Target: DUF4249 domain-containing protein from Candidatus Ornithobacterium hominis, possibly one domain of the full protein.

Target sequence: MRVLILFFISLLLFSCEEEDICIEGSTPRLVIETVSTSQAPISVDSVQIFRNQGNQDSMIYKGTLSQQYKIPLLLKEAPFTKFTFKIYRKNQIIQDEFIVGYNYKLNYVSKACGYRVLYDSLNVKFKPNFFKKIEVLKPVLDHEAAPHLRFSY

Starting binder, a minibinder of 88 residues: SQEEMRRYVRNHLMYYFSVALLGVDEGSEIARMLRQFPDIDNPDVSYERMEELIEVALRYFRQEGDEESLRHLRQLRQMLRQLMAQQQ

Here is the predicted structure of the unmutated complex.
Amino acid sequence: MRVLILFFISLLLFSCEEEDICIEGSTPRLVIETVSTSQAPISVDSVQIFRNQGNQDSMIYKGTLSQQYKIPLLLKEAPFTKFTFKIYRKNQIIQDEFIVGYNYKLNYVSKACGYRVLYDSLNVKFKPNFFKKIEVLKPVLDHEAAPHLRFSY
Amino acid sequence: SQEEMRRYVRNHLMYYFSVALLGVDEGSEIARMLRQFPDIDNPDVSYERMEELIEVALRYFRQEGDEESLRHLRQLRQMLRQLMAQQQ
Repeated sequence: MRVLILFFISLLLFSCEEEDICIEGSTPRLVIETVSTSQAPISVDSVQIFRNQGNQDSMIYKGTLSQQYKIPLLLKEAPFTKFTFKIYRKNQIIQDEFIVGYNYKLNYVSKACGYRVLYDSLNVKFKPNFFKKIEVLKPVLDHEAAPHLRFSY
Repeated sequence: SQEEMRRYVRNHLMYYFSVALLGVDEGSEIARMLRQFPDIDNPDVSYERMEELIEVALRYFRQEGDEESLRHLRQLRQMLRQLMAQQQ
């Protein structure tokens, strides 16, 4: 009885596995800040953000209209990522599309982390709709510490 | 390599088509022309199809007066012609 209890306690201690965990960094996400230019509050029921992945879109965010979004660019060797904002307001769906262009670079981090992707030469193409202006604040995406884009609505 | 060059041409065509579709009305004739080639997302798209798509993109960006895009599209066309010639 007591020997079995000690054996089970020892098994719990061995369950504290030390895996090869990447702690140095992963591929950084694009940081978007949003700024209202209206004097009156704009009421939005919900926001969805979709990322294009070939012939289909993947929902990468569902929530509120936020002052900041962190969204993943594609990890594939491609010169751009396309996004769609769906903004739900009353019985209306407002749709904004934008294309983030860039240079894609593989960055070796470590044996534990493998490769991550870094991006530079960020640029944006969009058609104004809910968002009236998009500015590139930081054209290099190597950290998530500050906004890269500012969306004005 | 040929495969790297093929991917480069295809990926930038996808970019230019995506940009062009932002700029046109959904019901316009040019939007219908751009959507006639939905298989550009297919990684196995033929060189003949890519050549057709380059010509459509060239027409659009010429109408827009976008000289930087036109210069790059002409480079893509030249690269594609090299790939097609190497198939023999």

Nothing here was tested at the bench: the structures and the effects on binding are all model predictions.

## Step 1: residues 14, 22 and 41

Let's talk about p.Met14Phe, p.Leu22Val and p.Asp41Asn, made together on the parent, our name for the best design so far. The model predicts that they hurt binding to the target, and badly. In the parent, helix 1 rests Met14 on the target's Phe80 and Leu22 on its Glu97, Ile99, Lys125 and Phe126, while Asp41 on helix 2 only grazes Gly54 and Asn55. The variant has no reliable placement, so its new contacts can't be read. Val22 is shorter than Leu, which may leave that greasy patch less well filled. The parent stays.

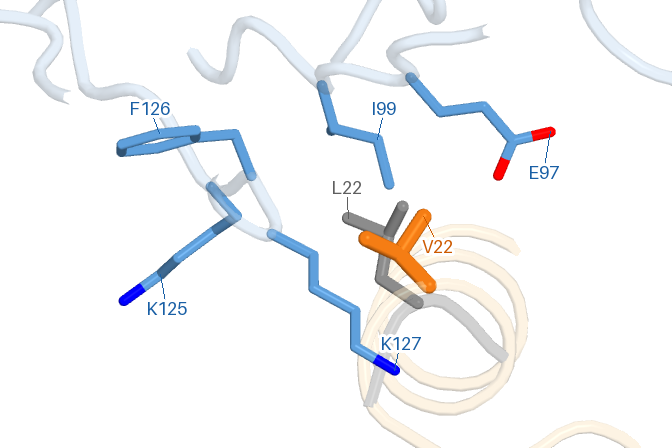
Close-up of p.Leu22Val, with the old side chain gray, the new one orange and target residues Glu97, Ile99, Lys125, Phe126 and Lys127 blue. Each close-up shows one of several predicted models, with close polar atoms joined by dashes; some don't hold up in repeat predictions, and the text doesn't count them.

## Step 2: residues 18, 22 and 38

When you put p.Ser18Arg, p.Leu22Ser and p.Pro38Glu into the binder, predicted affinity for the target falls a long way. Ser18 sits against the target's Phe80 in the parent, Leu22 covers its strand patch, and Pro38 on helix 2 has no lasting contact. Again the model can't place the variant clearly. Ser22 is small and polar, a poor stand-in for Leu beside Ile99 and Phe126, though the three swaps can't be separated. The parent is unchanged.

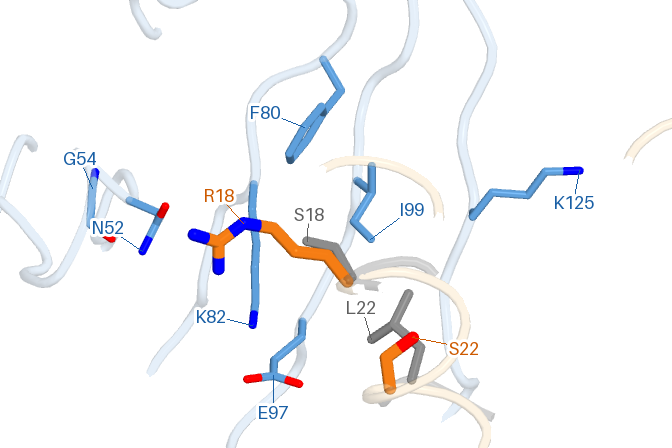
Close-up of p.Leu22Ser and p.Ser18Arg, laid onto the earlier design's pose, with target residues Asn52, Gly54, Phe80, Lys82, Glu97, Ile99 and Lys125.

## Step 3: residues 22 and 41

Binding strength for the p.Leu22Phe, p.Asp41Glu variant seems much lower than for the parent, by the model's estimate. This time the pose is readable. Phe22 keeps all of Leu22's contacts and adds the target's Phe98, while Glu41 brushes Gly54 and Asn55 just as Asp41 did. The contact list therefore doesn't explain the drop. Perhaps the bulkier ring fits less comfortably, but that is a guess. The parent stays.

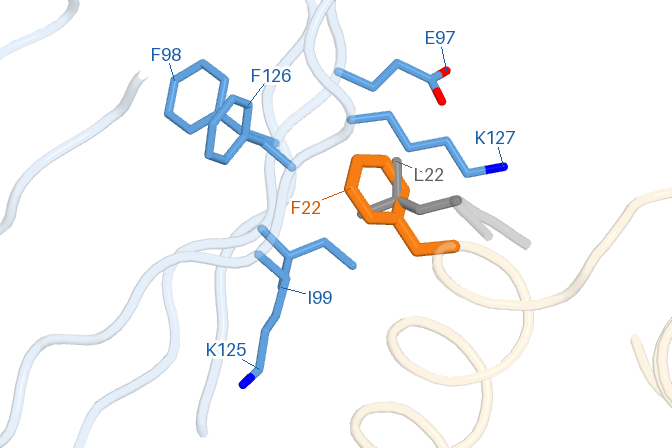
Close-up of p.Leu22Phe, with target residues Glu97, Phe98, Ile99, Lys125, Phe126 and Lys127.

## Step 4: residues 7 and 22

If p.Arg7Tyr and p.Leu22Phe were made, binding of this binder to the target would probably be severely compromised. In the parent, Arg7 on helix 1 forms a salt bridge with the target's Glu77. Tyr7 has no positive charge to offer that acid, which may be part of the loss. Phe22 comes along too, and with no dependable pose the shares can't be divided. The parent is kept.

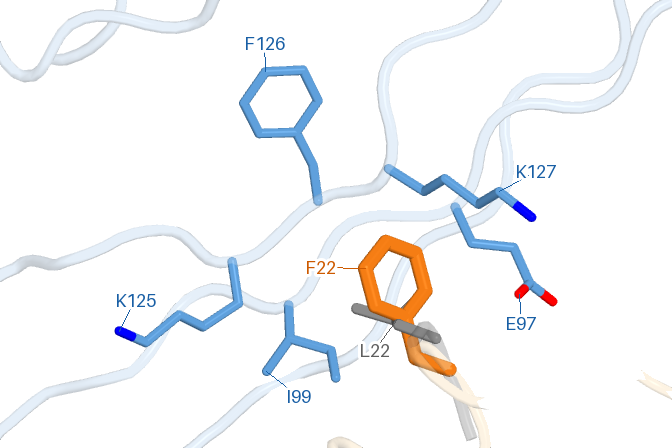
Close-up of p.Leu22Phe, laid onto the earlier design's pose, with target residues Glu97, Ile99, Lys125, Phe126 and Lys127.

## Step 5: residues 14 and 38

Let's talk about p.Met14Glu and p.Pro38Asp. Together they are predicted to help binding to the target, a plain gain. Glu14 still lies against the target's Phe80, as Met14 did, and Asp38 now just reaches Asn55, where Pro38 had no steady partner. Such small changes hardly account for the result. The added negative charge may suit a site with several lysines, but neither swap is tested alone. This variant becomes the new parent.

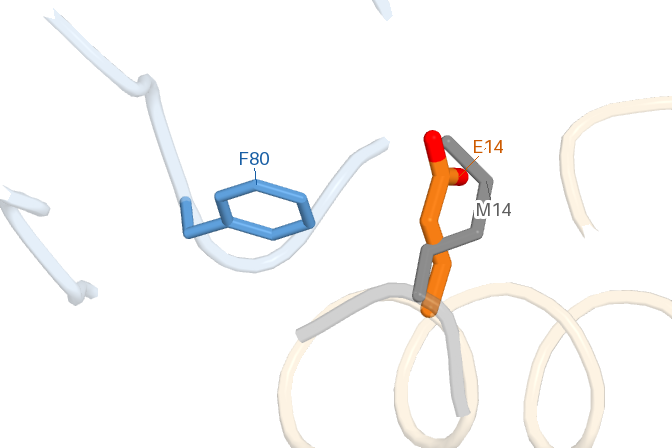
Close-up of p.Met14Glu, with target residue Phe80.

## Step 6: residues 14 and 19

When you put p.Glu14Ile and p.Val19Ala into the binder, predicted affinity for the target falls sharply. Ile14 stays on the target's Phe80, but Ala19 keeps only Lys125, where Val19 also met Ile99. Elsewhere, Asn11 loses its hydrogen bond to the backbone of Glu77, while Tyr15 gains one to Asn123 and Asp66 gains a salt bridge with Lys125. Those gains evidently don't compensate. Ala is smaller than Val, which fits the lost contact. The parent from step 5 stays.

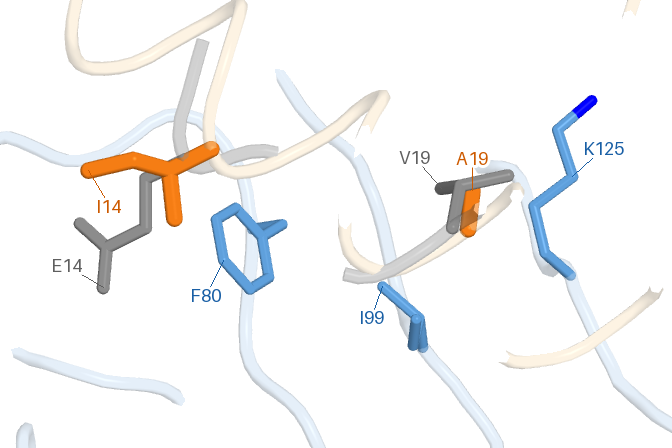
Close-up of p.Val19Ala and p.Glu14Ile, with target residues Phe80, Ile99 and Lys125.

## Step 7: residues 17, 18 and 41

Binding strength for the p.Phe17Arg, p.Ser18Thr, p.Asp41Tyr variant seems clearly higher than for the parent, in the model's view. Residue 17 has no steady target contact before or after. Thr18 keeps Ser18's place on the target's Phe80 and also meets Lys82 and Ile99. Tyr41 settles firmly on Gly54 and Asn55, which Asp41 only skimmed. The larger side chains at 18 and 41 probably cover more of the target, though their shares are unknown. This variant is the new parent.

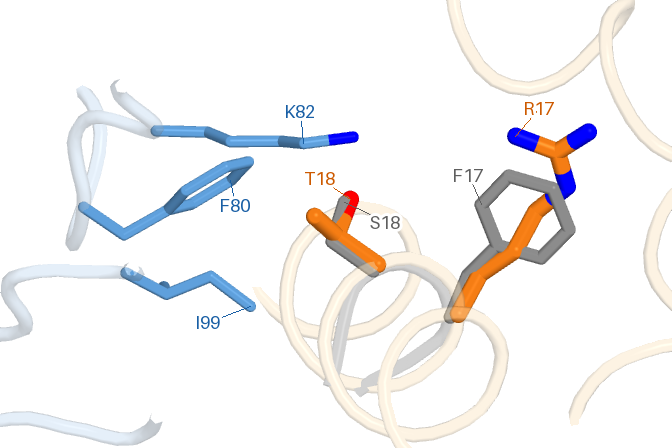
Close-up of p.Ser18Thr and p.Phe17Arg, with target residues Phe80, Lys82 and Ile99.

## Step 8: residues 7, 14 and 41

If p.Arg7Met, p.Glu14Tyr and p.Tyr41Asn were made, binding of this binder to the target would probably be heavily compromised. Met7 loses the salt bridge with the target's Glu77 and finds nothing lasting instead. Tyr14 holds Phe80 and adds Ala78, which Asn11 now touches too, and Arg10 moves away from the similarly charged Lys76. Asn41 merely grazes Gly54. Met carries no charge to pair with Glu77, a likely part of the cost. The parent stays.

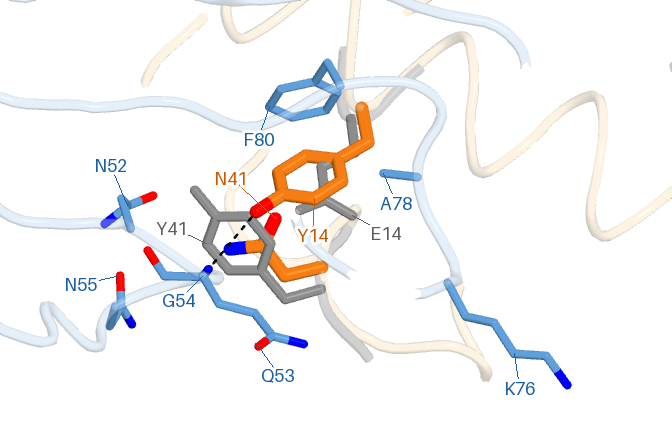
Close-up of p.Glu14Tyr and p.Tyr41Asn, with target residues Asn52, Gln53, Gly54, Asn55, Lys76, Ala78 and Phe80.

## Step 9: residues 14 and 38

Let's talk about p.Glu14Phe and p.Asp38Ile. The pair is predicted to hurt binding to the target by a wide margin. Phe14 still covers the target's Phe80, and Ile38 touches Asn55 as lightly as Asp38 did. Asn11 trades Pro79 for Ala78, and Arg10 is no longer crowded by Lys76. These shifts don't obviously explain so large a drop. Both swaps remove a negative charge, which may matter near the target's lysines. The parent is unchanged.

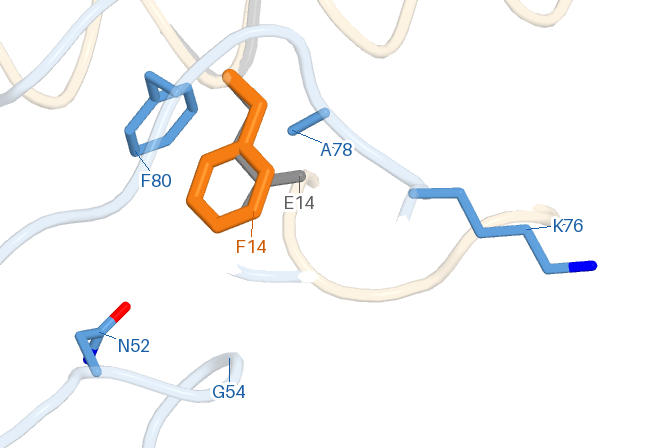
Close-up of p.Glu14Phe, with target residues Asn52, Gly54, Lys76, Ala78 and Phe80.

## Step 10: residues 22 and 41

When you put p.Leu22Tyr and p.Tyr41Leu into the binder, predicted affinity for the target falls steeply. In this parent Leu22 reaches the target's Glu97, Ile99, Lys125, Phe126 and Lys127, while Tyr41 rests on Gly54 and Asn55. The variant's pose is too uncertain to show what replaces them. Tyr22 is bulkier than Leu and carries a polar hydroxyl, so it may sit poorly in that patch. The parent stays.

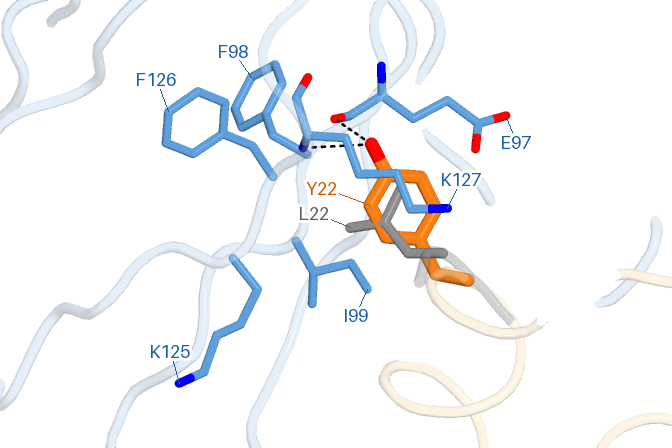
Close-up of p.Leu22Tyr, with target residues Glu97, Phe98, Ile99, Lys125, Phe126 and Lys127.

## Step 11: residues 22 and 41

Binding strength for the p.Leu22Lys, p.Tyr41His variant seems far lower than for the parent, according to the prediction. The same two contact points are disturbed, and once more no clear pose emerges. Lys22 would bring a positive charge towards the target's Lys125 and Lys127, and like charges repel. What His41 contributes can't be told. The parent is kept.

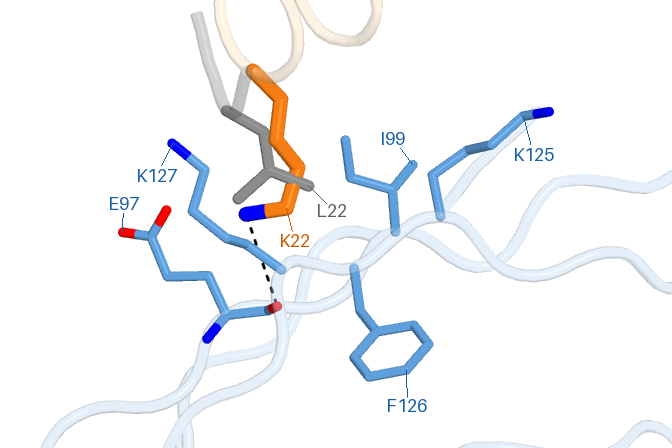
Close-up of p.Leu22Lys, with target residues Glu97, Ile99, Lys125, Phe126 and Lys127.

## Step 12: residues 7 and 41

If p.Arg7Tyr and p.Tyr41Ala were made, binding of this binder to the target would probably be compromised, plainly but not drastically. Tyr7 gives up the salt bridge with the target's Glu77, yet lies against that residue and hydrogen-bonds to its backbone. Ala41 only skims Gly54 and Asn55. Ala is much smaller than Tyr, which likely explains the thinner contact there. The parent stays.

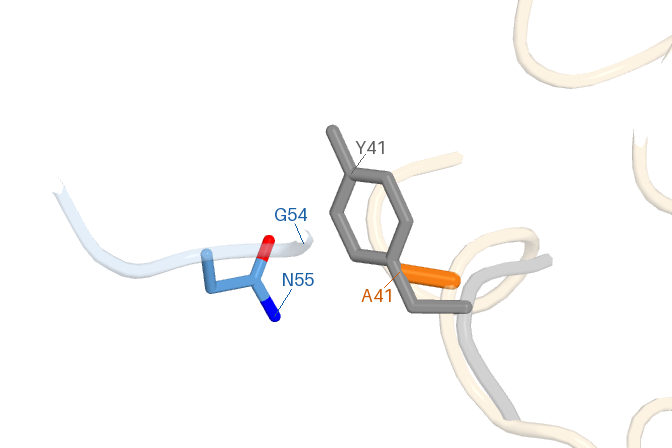
Close-up of p.Tyr41Ala, with target residues Gly54 and Asn55.

## Step 13: residues 14 and 19

Let's talk about p.Glu14Asp and p.Val19Asn. Together they are predicted to hurt binding to the target severely. Glu14 rests on the target's Phe80 in the parent, and Val19 on Ile99 and Lys125; the variant has no pose worth reading. Asp14 keeps the negative charge on a shorter side chain, while Asn19 puts a polar group where greasy Val met Ile99. The latter is a plausible cause, not an isolated one. The parent stays.

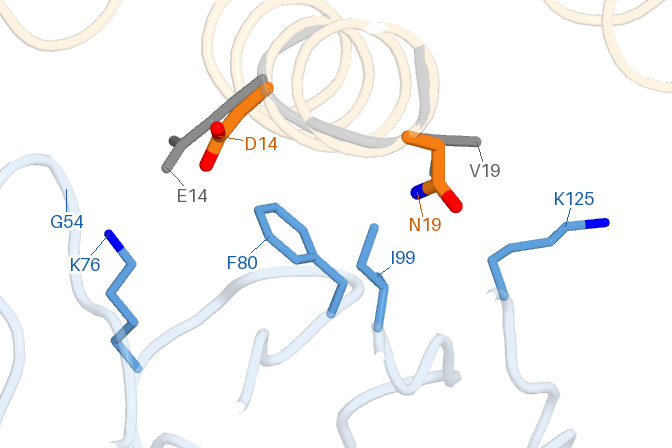
Close-up of p.Val19Asn and p.Glu14Asp, laid onto the earlier design's pose, with target residues Gly54, Lys76, Phe80, Ile99 and Lys125.

## Step 14: residues 14, 15 and 22

When you put p.Glu14Trp, p.Tyr15Trp and p.Leu22Ile into the binder, predicted affinity for the target falls by a large amount. Tyr15 lies on the target's Phe80 and Ile99 in the parent, between the contacts of Glu14 and Leu22. No firm placement survives. Two bulky Trp side chains in a row may be hard to fit, but Ile22 changes as well, so the blame stays shared. The parent is unchanged.

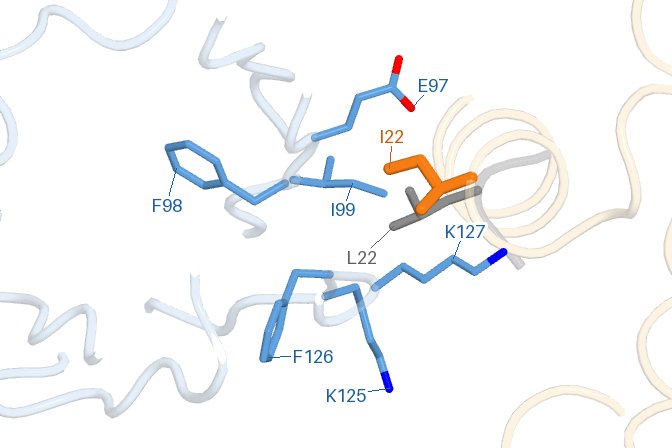
Close-up of p.Leu22Ile, with target residues Glu97, Phe98, Ile99, Lys125, Phe126 and Lys127.

## Step 15: residues 14, 41 and 71

Binding strength for the p.Glu14Met, p.Tyr41Asp, p.Arg71Gln variant seems lower than for the parent, a plain predicted loss. Positions 14 and 41 return to their starting residues. Met14 still meets the target's Phe80, but Asp41 just brushes Asn55. Asn11 loses its hydrogen bond to the backbone of Glu77 and touches Ala78, and Arg10 moves off Lys76. Residue 71, on helix 4, has no steady contact either way. Asp41 is smaller than Tyr, which may explain its weaker hold. The parent stays.

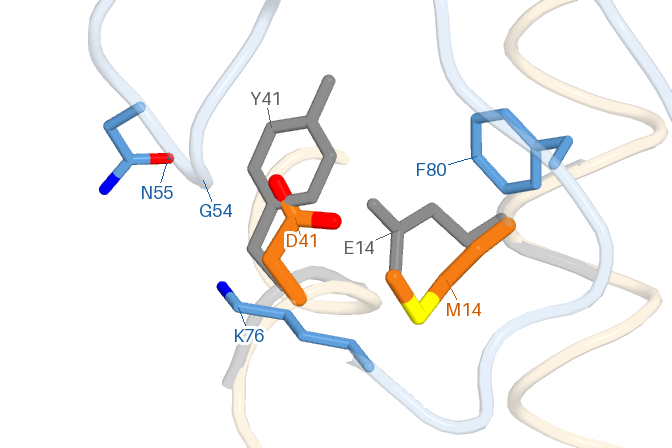
Close-up of p.Glu14Met and p.Tyr41Asp, with target residues Gly54, Asn55, Lys76 and Phe80.

## Step 16: residues 11 and 41

If p.Asn11Tyr and p.Tyr41Asp were made, binding of this binder to the target would probably be compromised, by a plain margin. Asn11 hydrogen-bonds to the backbone of the target's Glu77 and rests on Pro79; Tyr11 lies on Glu77 and Ala78 instead, without that bond. Asp41 only skims Gly54 and Asn55. Glu14 gains a salt bridge with Lys76, and Arg10 draws away from that lysine, yet the prediction still drops. Losing Asn11's polar contact may contribute. The parent stays.

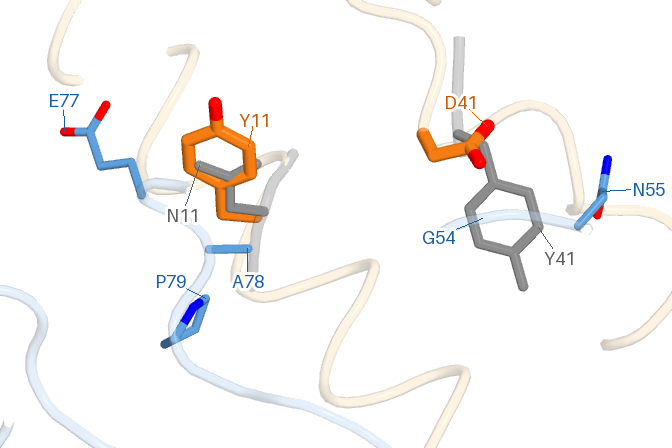
Close-up of p.Asn11Tyr and p.Tyr41Asp, with target residues Gly54, Asn55, Glu77, Ala78 and Pro79.

## The best design

The best design overall is the parent set in step 7, with Glu14, Arg17, Thr18, Asp38 and Tyr41. It is predicted to bind far more strongly than the starting binder.

Final sequence: SQEEMRRYVRNHLEYYRTVALLGVDEGSEIARMLRQFDDIYNPDVSYERMEELIEVALRYFRQEGDEESLRHLRQLRQMLRQLMAQQQ

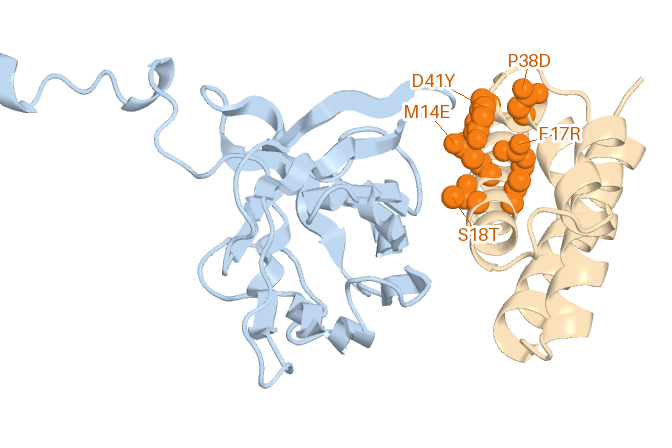
The whole final complex, with the target pale blue, the binder pale orange and the side chains that differ from the start as orange spheres.

## What this target wants from a binder

The predictions favor a helix 1 that lies along the target's strands, with helix 2 touching the loop at Gly54 and Asn55. Every swap was tried in company, so each lesson is a leaning, not a proof.

At position 22, keep Leu: Val, Ile, Ser, Phe, Tyr and Lys all appear in variants predicted to be much weaker. Position 19 favors a greasy side chain of Val's size over Ala or Asn, and position 18 favors Thr over Ser. Tyr15 spans Phe80 and Ile99, and its one replacement, Trp, came in a losing set.

Towards the loop holding Glu77 and Pro79, the predictions favor Arg at 7, for its charge, and Asn at 11, for its hydrogen bond. Position 14 favors Glu, although its contact with Phe80 doesn't show why; greasy, aromatic and shorter acidic replacements all came in weaker variants. At 41, a broad Tyr is favored over the small, polar or greasy side chains tried.

Avoid adding positive charge beside Lys125 and Lys127, trimming the greasy contacts around Ile99, or giving up the charge pair with Glu77. And don't judge a swap by contact count alone: Phe22 gained a neighbor and was still predicted to bind far worse.